# Side-chain replacements in a nanobody against an Algoriphagus META domain protein

The target is a META domain-containing protein from an unclassified Algoriphagus, possibly a single domain of it: MAKNPDPKLRLTNIWKVLKVGNIENPKDYKSGEALAFEFDASAKTYFGNAGCNTIRGAIKENDGERLLLGPGMSTMMACPNMEAENEIKQALEAARSYQIQSNTLSLQDSVGNTLMTFQAID

The starting binder is a nanobody (VHH): EVQLVESGGGVVQPGGSLRLSCVASRILLKHSFMAWYRQTPGNQRDWLATIFRIGRALYADSVKGRFTVSRDNAKNTVYLQMNSLRPEDTALYYCRDKYYDYWGQGTLVTVSS

Modelled complex:
Amino acid sequence: MAKNPDPKLRLTNIWKVLKVGNIENPKDYKSGEALAFEFDASAKTYFGNAGCNTIRGAIKENDGERLLLGPGMSTMMACPNMEAENEIKQALEAARSYQIQSNTLSLQDSVGNTLMTFQAID
Amino acid sequence: EVQLVESGGGVVQPGGSLRLSCVASRILLKHSFMAWYRQTPGNQRDWLATIFRIGRALYADSVKGRFTVSRDNAKNTVYLQMNSLRPEDTALYYCRDKYYDYWGQGTLVTVSS
Repeated sequence: MAKNPDPKLRLTNIWKVLKVGNIENPKDYKSGEALAFEFDASAKTYFGNAGCNTIRGAIKENDGERLLLGPGMSTMMACPNMEAENEIKQALEAARSYQIQSNTLSLQDSVGNTLMTFQAID
Repeated sequence: EVQLVESGGGVVQPGGSLRLSCVASRILLKHSFMAWYRQTPGNQRDWLATIFRIGRALYADSVKGRFTVSRDNAKNTVYLQMNSLRPEDTALYYCRDKYYDYWGQGTLVTVSS
């Protein structure tokens, strides 16, 4: 088993969305699929399901606390309710730091307000 | 052109097991995350499980503990092991490549006495 004390590598995981804005436990509206994002600190990429569309992009900065994500590229499906996807896109764009406590990831804006929370999957 | 081909469906009694396979051509599954869905007559497709590039999986509550998704990158194949099958598991089962957004044609599973 490899030791990995580098704090920025803690971001590398599969993260299920718990909350974004005022939306709790969002899901894909058609299939009921849980929304989850893969962050890969080594490859400096992220991608996941934002509800209607998938989103992918770069991790531009990550030092274990500071976070800057590049613009997300997404598929372009139209869905009756885009609220969760829009909130997720806005949160990813506004994120400037993150914190991991236990198995919970929180993204914060530049003043420390929480934008999104996630739970690490098993 | 990319093709996903499901197989392993059939008729089984309640409590039985089946293993479904999804074989891909013209893409490498190791670069994608793959998902299984099922569809009953008159309903939309329901999500069952997703397996990510690193081999970890997320399951719908309705199948957690009974279904297991896995992959064999050398065979470019994703599996769905279905145990303790019930009549309500009767459906067409589809695999999907979520990175490129391709679907297979489906394989039928019938659970009946």

The site spans target strand residues, including N13, I14, A36, E38, F47, T54 and R56, along with the loop from K30 to A34 and the C-terminal I121 and D122. The nanobody meets it with all three CDRs and with framework residues Y37 and W47.

Every complex here is a model, and every binding outcome is a prediction drawn from it. Numbering runs sequentially along each chain and follows no antibody scheme. Each trial is compared with the reference, the best design up to that point, which is initially the starting nanobody.

## Trial 1: T50->I

T50->I, in CDR2, is predicted to impair binding. The threonine hydrogen-bonds to target E33, which isoleucine cannot do. The variant has no reliably modeled pose, but losing a polar partner for that carboxylate is a plausible cause.

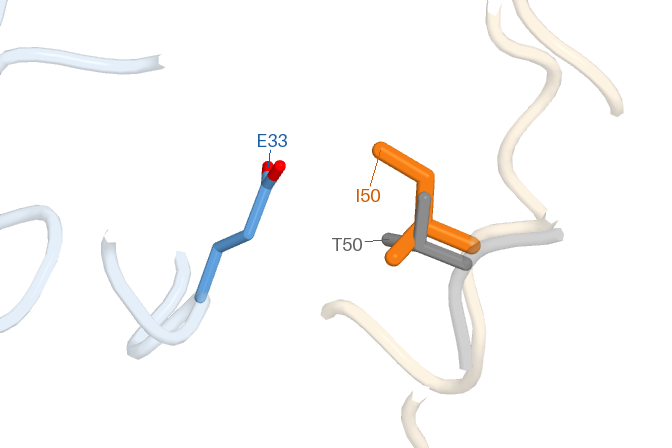
T50->I beside target E33, with the old side chain in gray, the new one in orange and the target in blue. Throughout, dashed lines are the polar contacts of just the one model drawn; the description keeps to bonds found in a majority of the models.

## Trial 2: R56->F

With R56->F in the binder's CDR2, predicted binding is much weaker. The arginine hydrogen-bonds to target N13 and the backbone of I121 and D122, and lies against I121. Phenylalanine offers bulk without any donors, which may be why the model cannot place the variant with confidence.

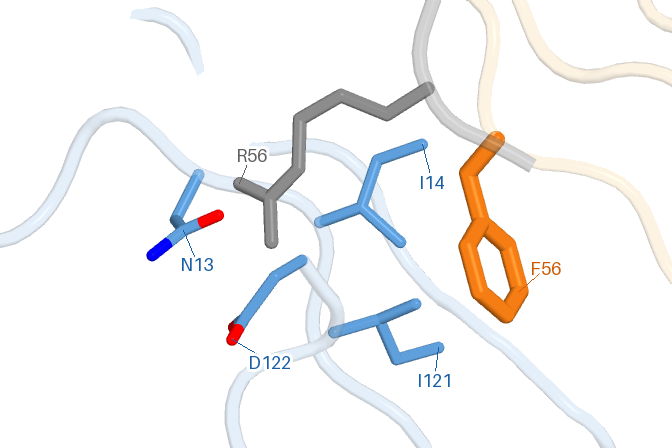
R56->F with target N13, I14, I121 and D122.

## Trial 3: F33->Y

F33->Y, in CDR1, is predicted to be harmless but brings no clear gain. Tyrosine keeps the phenylalanine's contact with target F47, and also touches and hydrogen-bonds to target E38. Meanwhile binder R56 trades its bonds to the backbone of target I121 and D122 for a salt bridge with D122. Gains and losses may cancel, and the reference keeps F33.

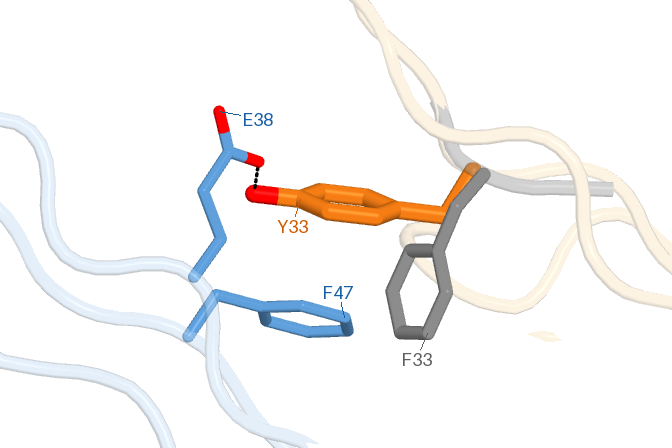
F33->Y with target E38 and F47.

## Trial 4: F52->E

After F52->E in CDR2, the nanobody is far less likely to bind, by the model. The phenylalanine rests on a hydrophobic patch formed by target I14, A36 and I121. No convincing pose emerges for glutamate, whose charge would presumably be costly to bury there.

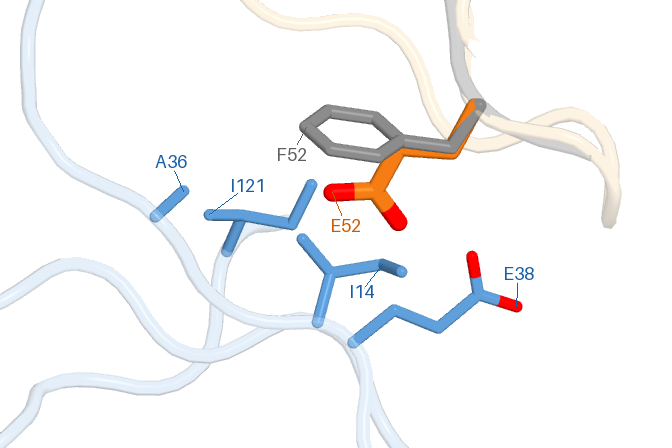
F52->E, laid onto the earlier design's pose, with target I14, A36, E38 and I121.

## Trial 5: K98->L

K98->L, in CDR3, is predicted to be very harmful, and leaves the docking uncertain. The lysine forms a salt bridge with target E33, which leucine cannot supply. Together with trial 1, this suggests that the glutamate needs its polar partners.

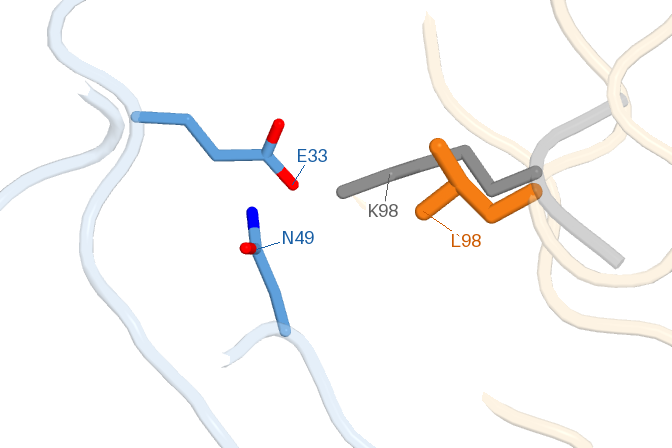
K98->L with target E33 and N49.

## Trial 6: L58->N

The CDR2 variant L58->N is predicted to bind much worse. Leucine sits against target I121, part of the patch that binder F52 covers. Asparagine is similar in size but polar, so it is probably a poor partner for an isoleucine, though the pose is too uncertain to show this.

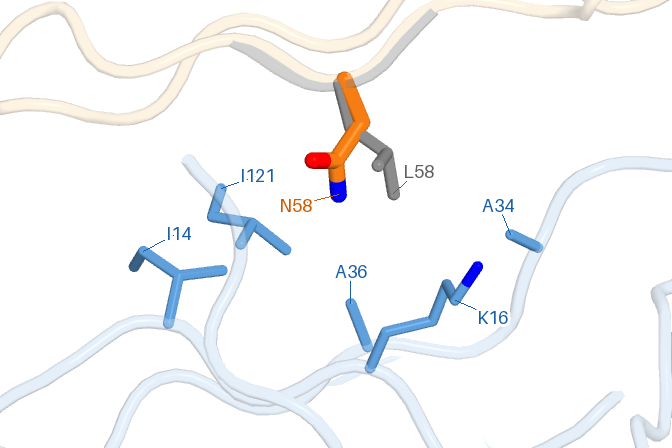
L58->N, laid onto the earlier design's pose, with target I14, K16, A34, A36 and I121.

## Trial 7: F33->L

F33->L is predicted to impair binding severely, and yields no dependable complex. Both phenylalanine and tyrosine bring a flat ring to target F47. Leucine is hydrophobic but branched, so shape or aromatic character seems to matter here more than hydrophobicity alone.

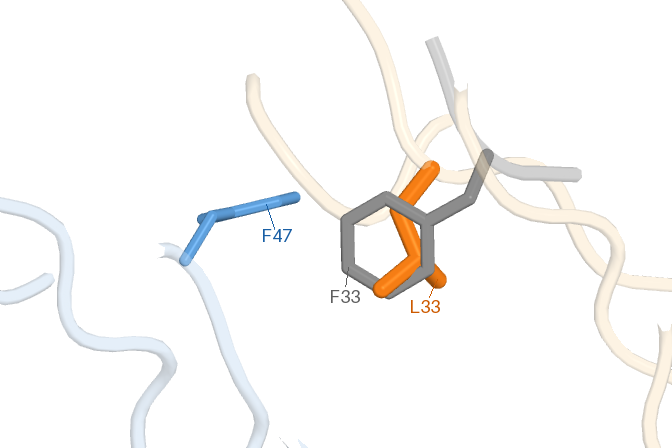
F33->L beside target F47.

## Trial 8: R56->G

Predicted binding is far weaker with R56->G in the binder. Glycine removes the side chain that reaches target N13, I121 and D122, and the model settles on no firm pose. Since the smallest residue also fares badly, crowding is unlikely to be the whole explanation for trial 2.

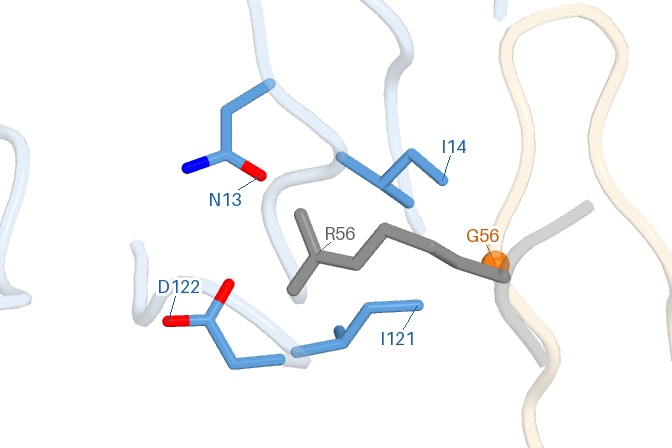
R56->G with target N13, I14, I121 and D122.

## Trial 9: R56->Y

The binder with R56->Y is also much less likely to bind, by the model, and its placement is doubtful. Tyrosine can donate a hydrogen bond, but one hydroxyl on a rigid ring probably cannot serve both target N13 and the C-terminal backbone as the arginine does.

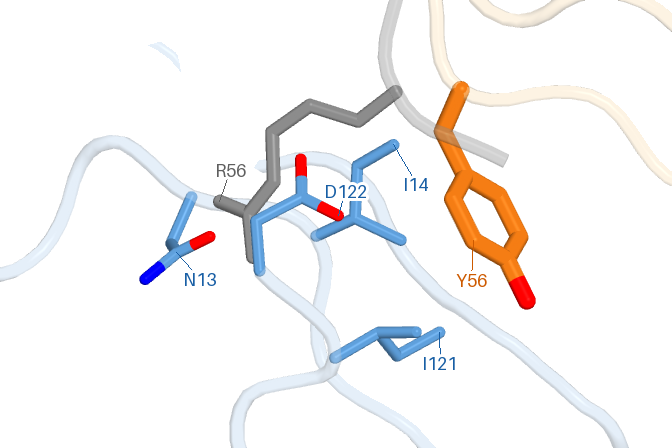
R56->Y with target N13, I14, I121 and D122.

## Trial 10: Y99->W

Y99->W, in CDR3, is predicted to improve binding. The tyrosine lies against target R56 and makes a backbone hydrogen bond to it. Tryptophan keeps both interactions and also reaches target F47, so the larger ring system likely helps by covering more of the site. The reference now carries W99.

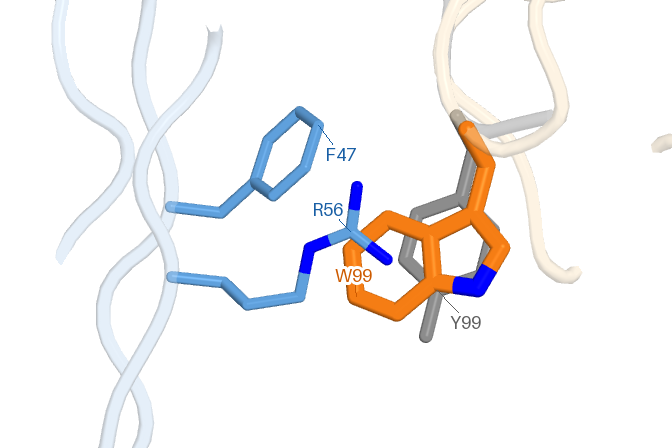
Y99->W with target F47 and R56.

## Trial 11: F33->E

F33->E is predicted to be harmful. In the current reference, binder F33 touches target E38 and F47. The glutamate still reaches F47, but brings its negative charge close to target E33 and E38. Repulsion, along with loss of the ring, is the likely cost.

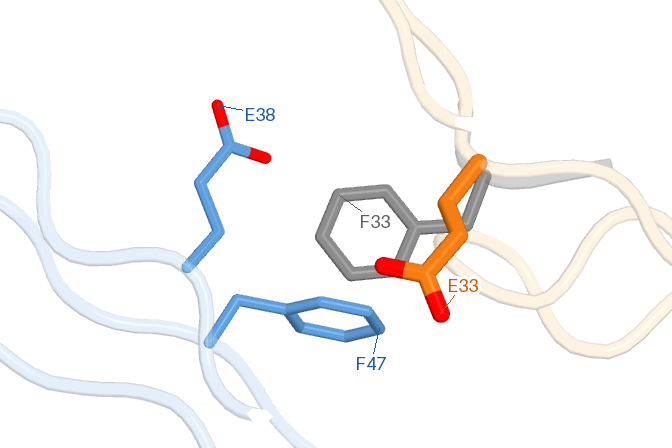
F33->E with target E38 and F47.

## Trial 12: R56->E

With R56->E, the nanobody is predicted to bind far worse and has no trustworthy pose. In this reference the binder's arginine hydrogen-bonds to target N13 and the I121 backbone, and leans on I121. Glutamate reverses the charge near the target's acidic C-terminus and, like the other replacements here, lacks the guanidinium donors that this spot appears to need.

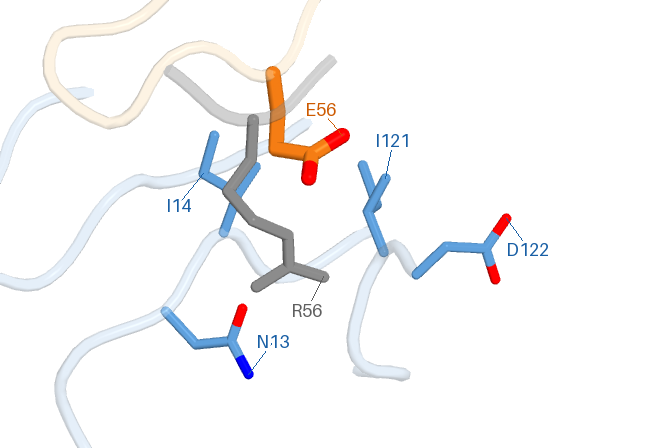
R56->E with target N13, I14, I121 and D122.

## Trial 13: F33->H

F33->H is predicted to be helpful. Histidine touches the same target residues as phenylalanine, E38 and F47, and the new contacts arise elsewhere. Binder R53 gains a backbone hydrogen bond to target E38 and packs against F47, while binder K98 meets target T54. A smaller, more polar ring may suit the neighboring carboxylate and let the loops settle closer. H33 joins W99 in the reference.

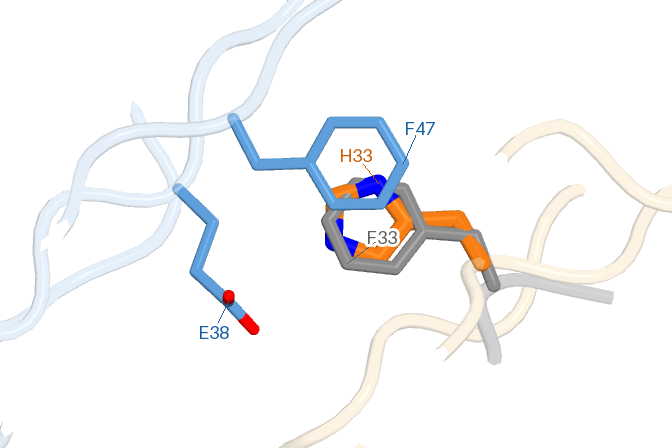
F33->H with target E38 and F47.

## Trial 14: S32->M

S32->M, in CDR1, gives weaker predicted binding. Serine and methionine each only graze target F47, so the effect looks indirect. Binder W99 picks up contacts with target T54 and I55 but loses its backbone hydrogen bond to target R56, and binder K98 loses its packing against T54. Binder R53 also comes close to the like charge of target R56. The longer side chain may be nudging the loops into a poorer fit.

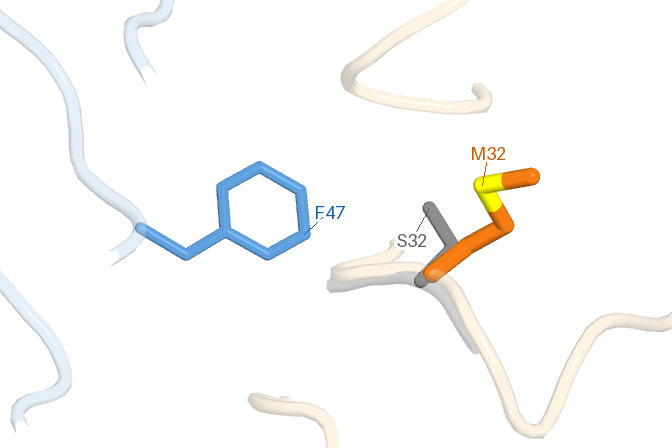
S32->M beside target F47.

## Trial 15: L29->V

The CDR1 variant L29->V is more likely to bind, by the model. Neither side chain holds a lasting contact with the target, yet binder F52 and I54 both gain packing against target E38. A small shift in the loops could be responsible, though the contacts do not show how. The reference takes V29 alongside H33 and W99.

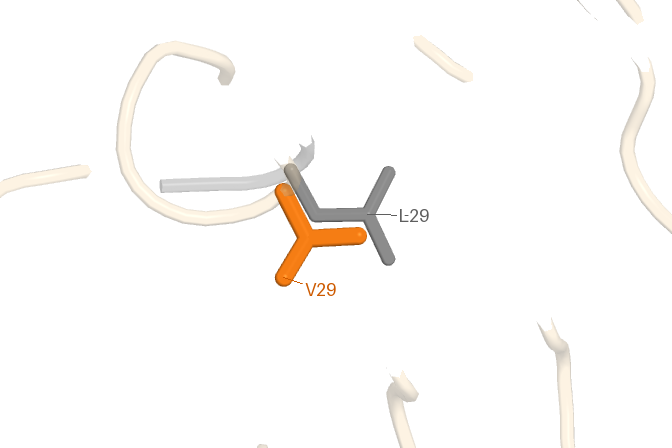
L29->V, with no target residue near enough to be drawn.

## Trial 16: L58->N

L58->N, now made in the updated reference, is predicted to impair binding greatly. The asparagine still touches target I121, but binder Y37 loses its packing against target S31 and E33, and binder Q44 loses target K30. The leucine may therefore help seat the framework against that loop. The replacements adopted since trial 6 do not make up for its loss.

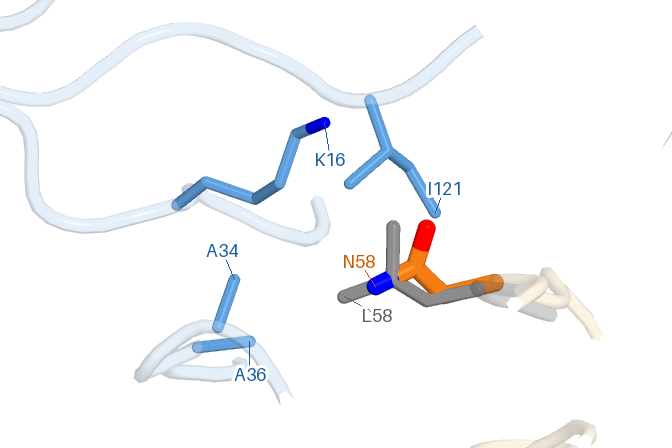
L58->N with target K16, A34, A36 and I121.

## Trial 17: A57->V

A57->V, in CDR2, leaves predicted binding about the same. Alanine and valine both just brush target I121, so the added bulk seems to find little to engage. The reference keeps A57.

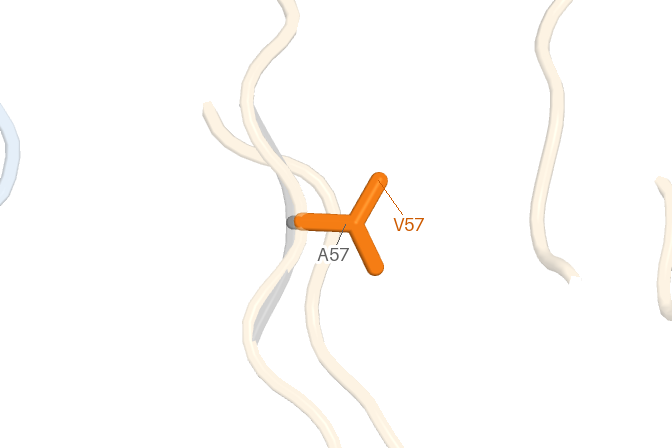
A57->V, with no target residue close enough to be shown.

## The resulting design

The best design is the reference from trial 15, carrying L29->V/F33->H/Y99->W. It is predicted to bind far better than the starting nanobody, and its interface is modeled with confidence.

Its sequence is: EVQLVESGGGVVQPGGSLRLSCVASRILVKHSHMAWYRQTPGNQRDWLATIFRIGRALYADSVKGRFTVSRDNAKNTVYLQMNSLRPEDTALYYCRDKWYDYWGQGTLVTVSS

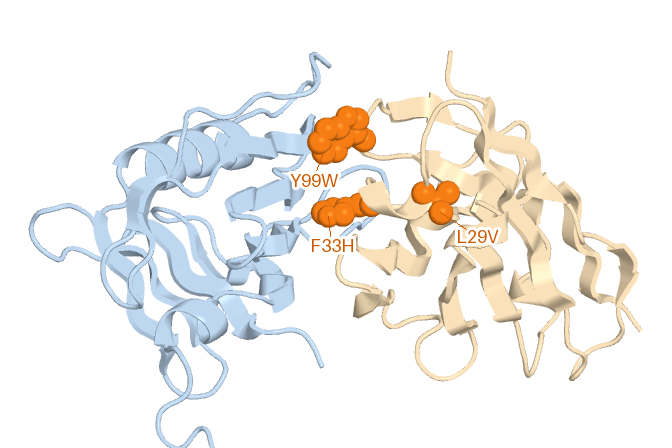
The whole final complex, with the target in pale blue, the binder in pale orange and the side chains that differ from the start as orange spheres.

## What the target wants from a binder

Around target F47, the predictions favor aromatic rings: tryptophan at binder position 99, which also covers target R56, and histidine at 33, which hydrogen-bonds to target E38 in the final model. Phenylalanine and tyrosine are workable at 33, whereas leucine and glutamate are disfavored.

The patch around target I14, A36 and I121 appears to need hydrophobic cover from binder F52 and L58. Beside it, the predictions strongly favor arginine at binder position 56, bonding to target N13 and the I121 backbone.

The target's glutamates call for donors and positive charge. Target E33 pairs with binder K98 and Y37, and target E38 forms a salt bridge with binder R53. Threonine is preferred to isoleucine at binder position 50, although its starting bond to E33 is not seen in the final model. Binder W47 holds the loop from target S31 to A34, though neither it nor Y37 and R53 is tested by replacement.

At the binder's margins, the predictions favor the smaller residue tried at 29 and 32, and accept alanine or valine at 57. They argue against adding negative charge at 33, 52 or 56, putting polar groups on the hydrophobic patch, and removing the positive charge at 56 or 98.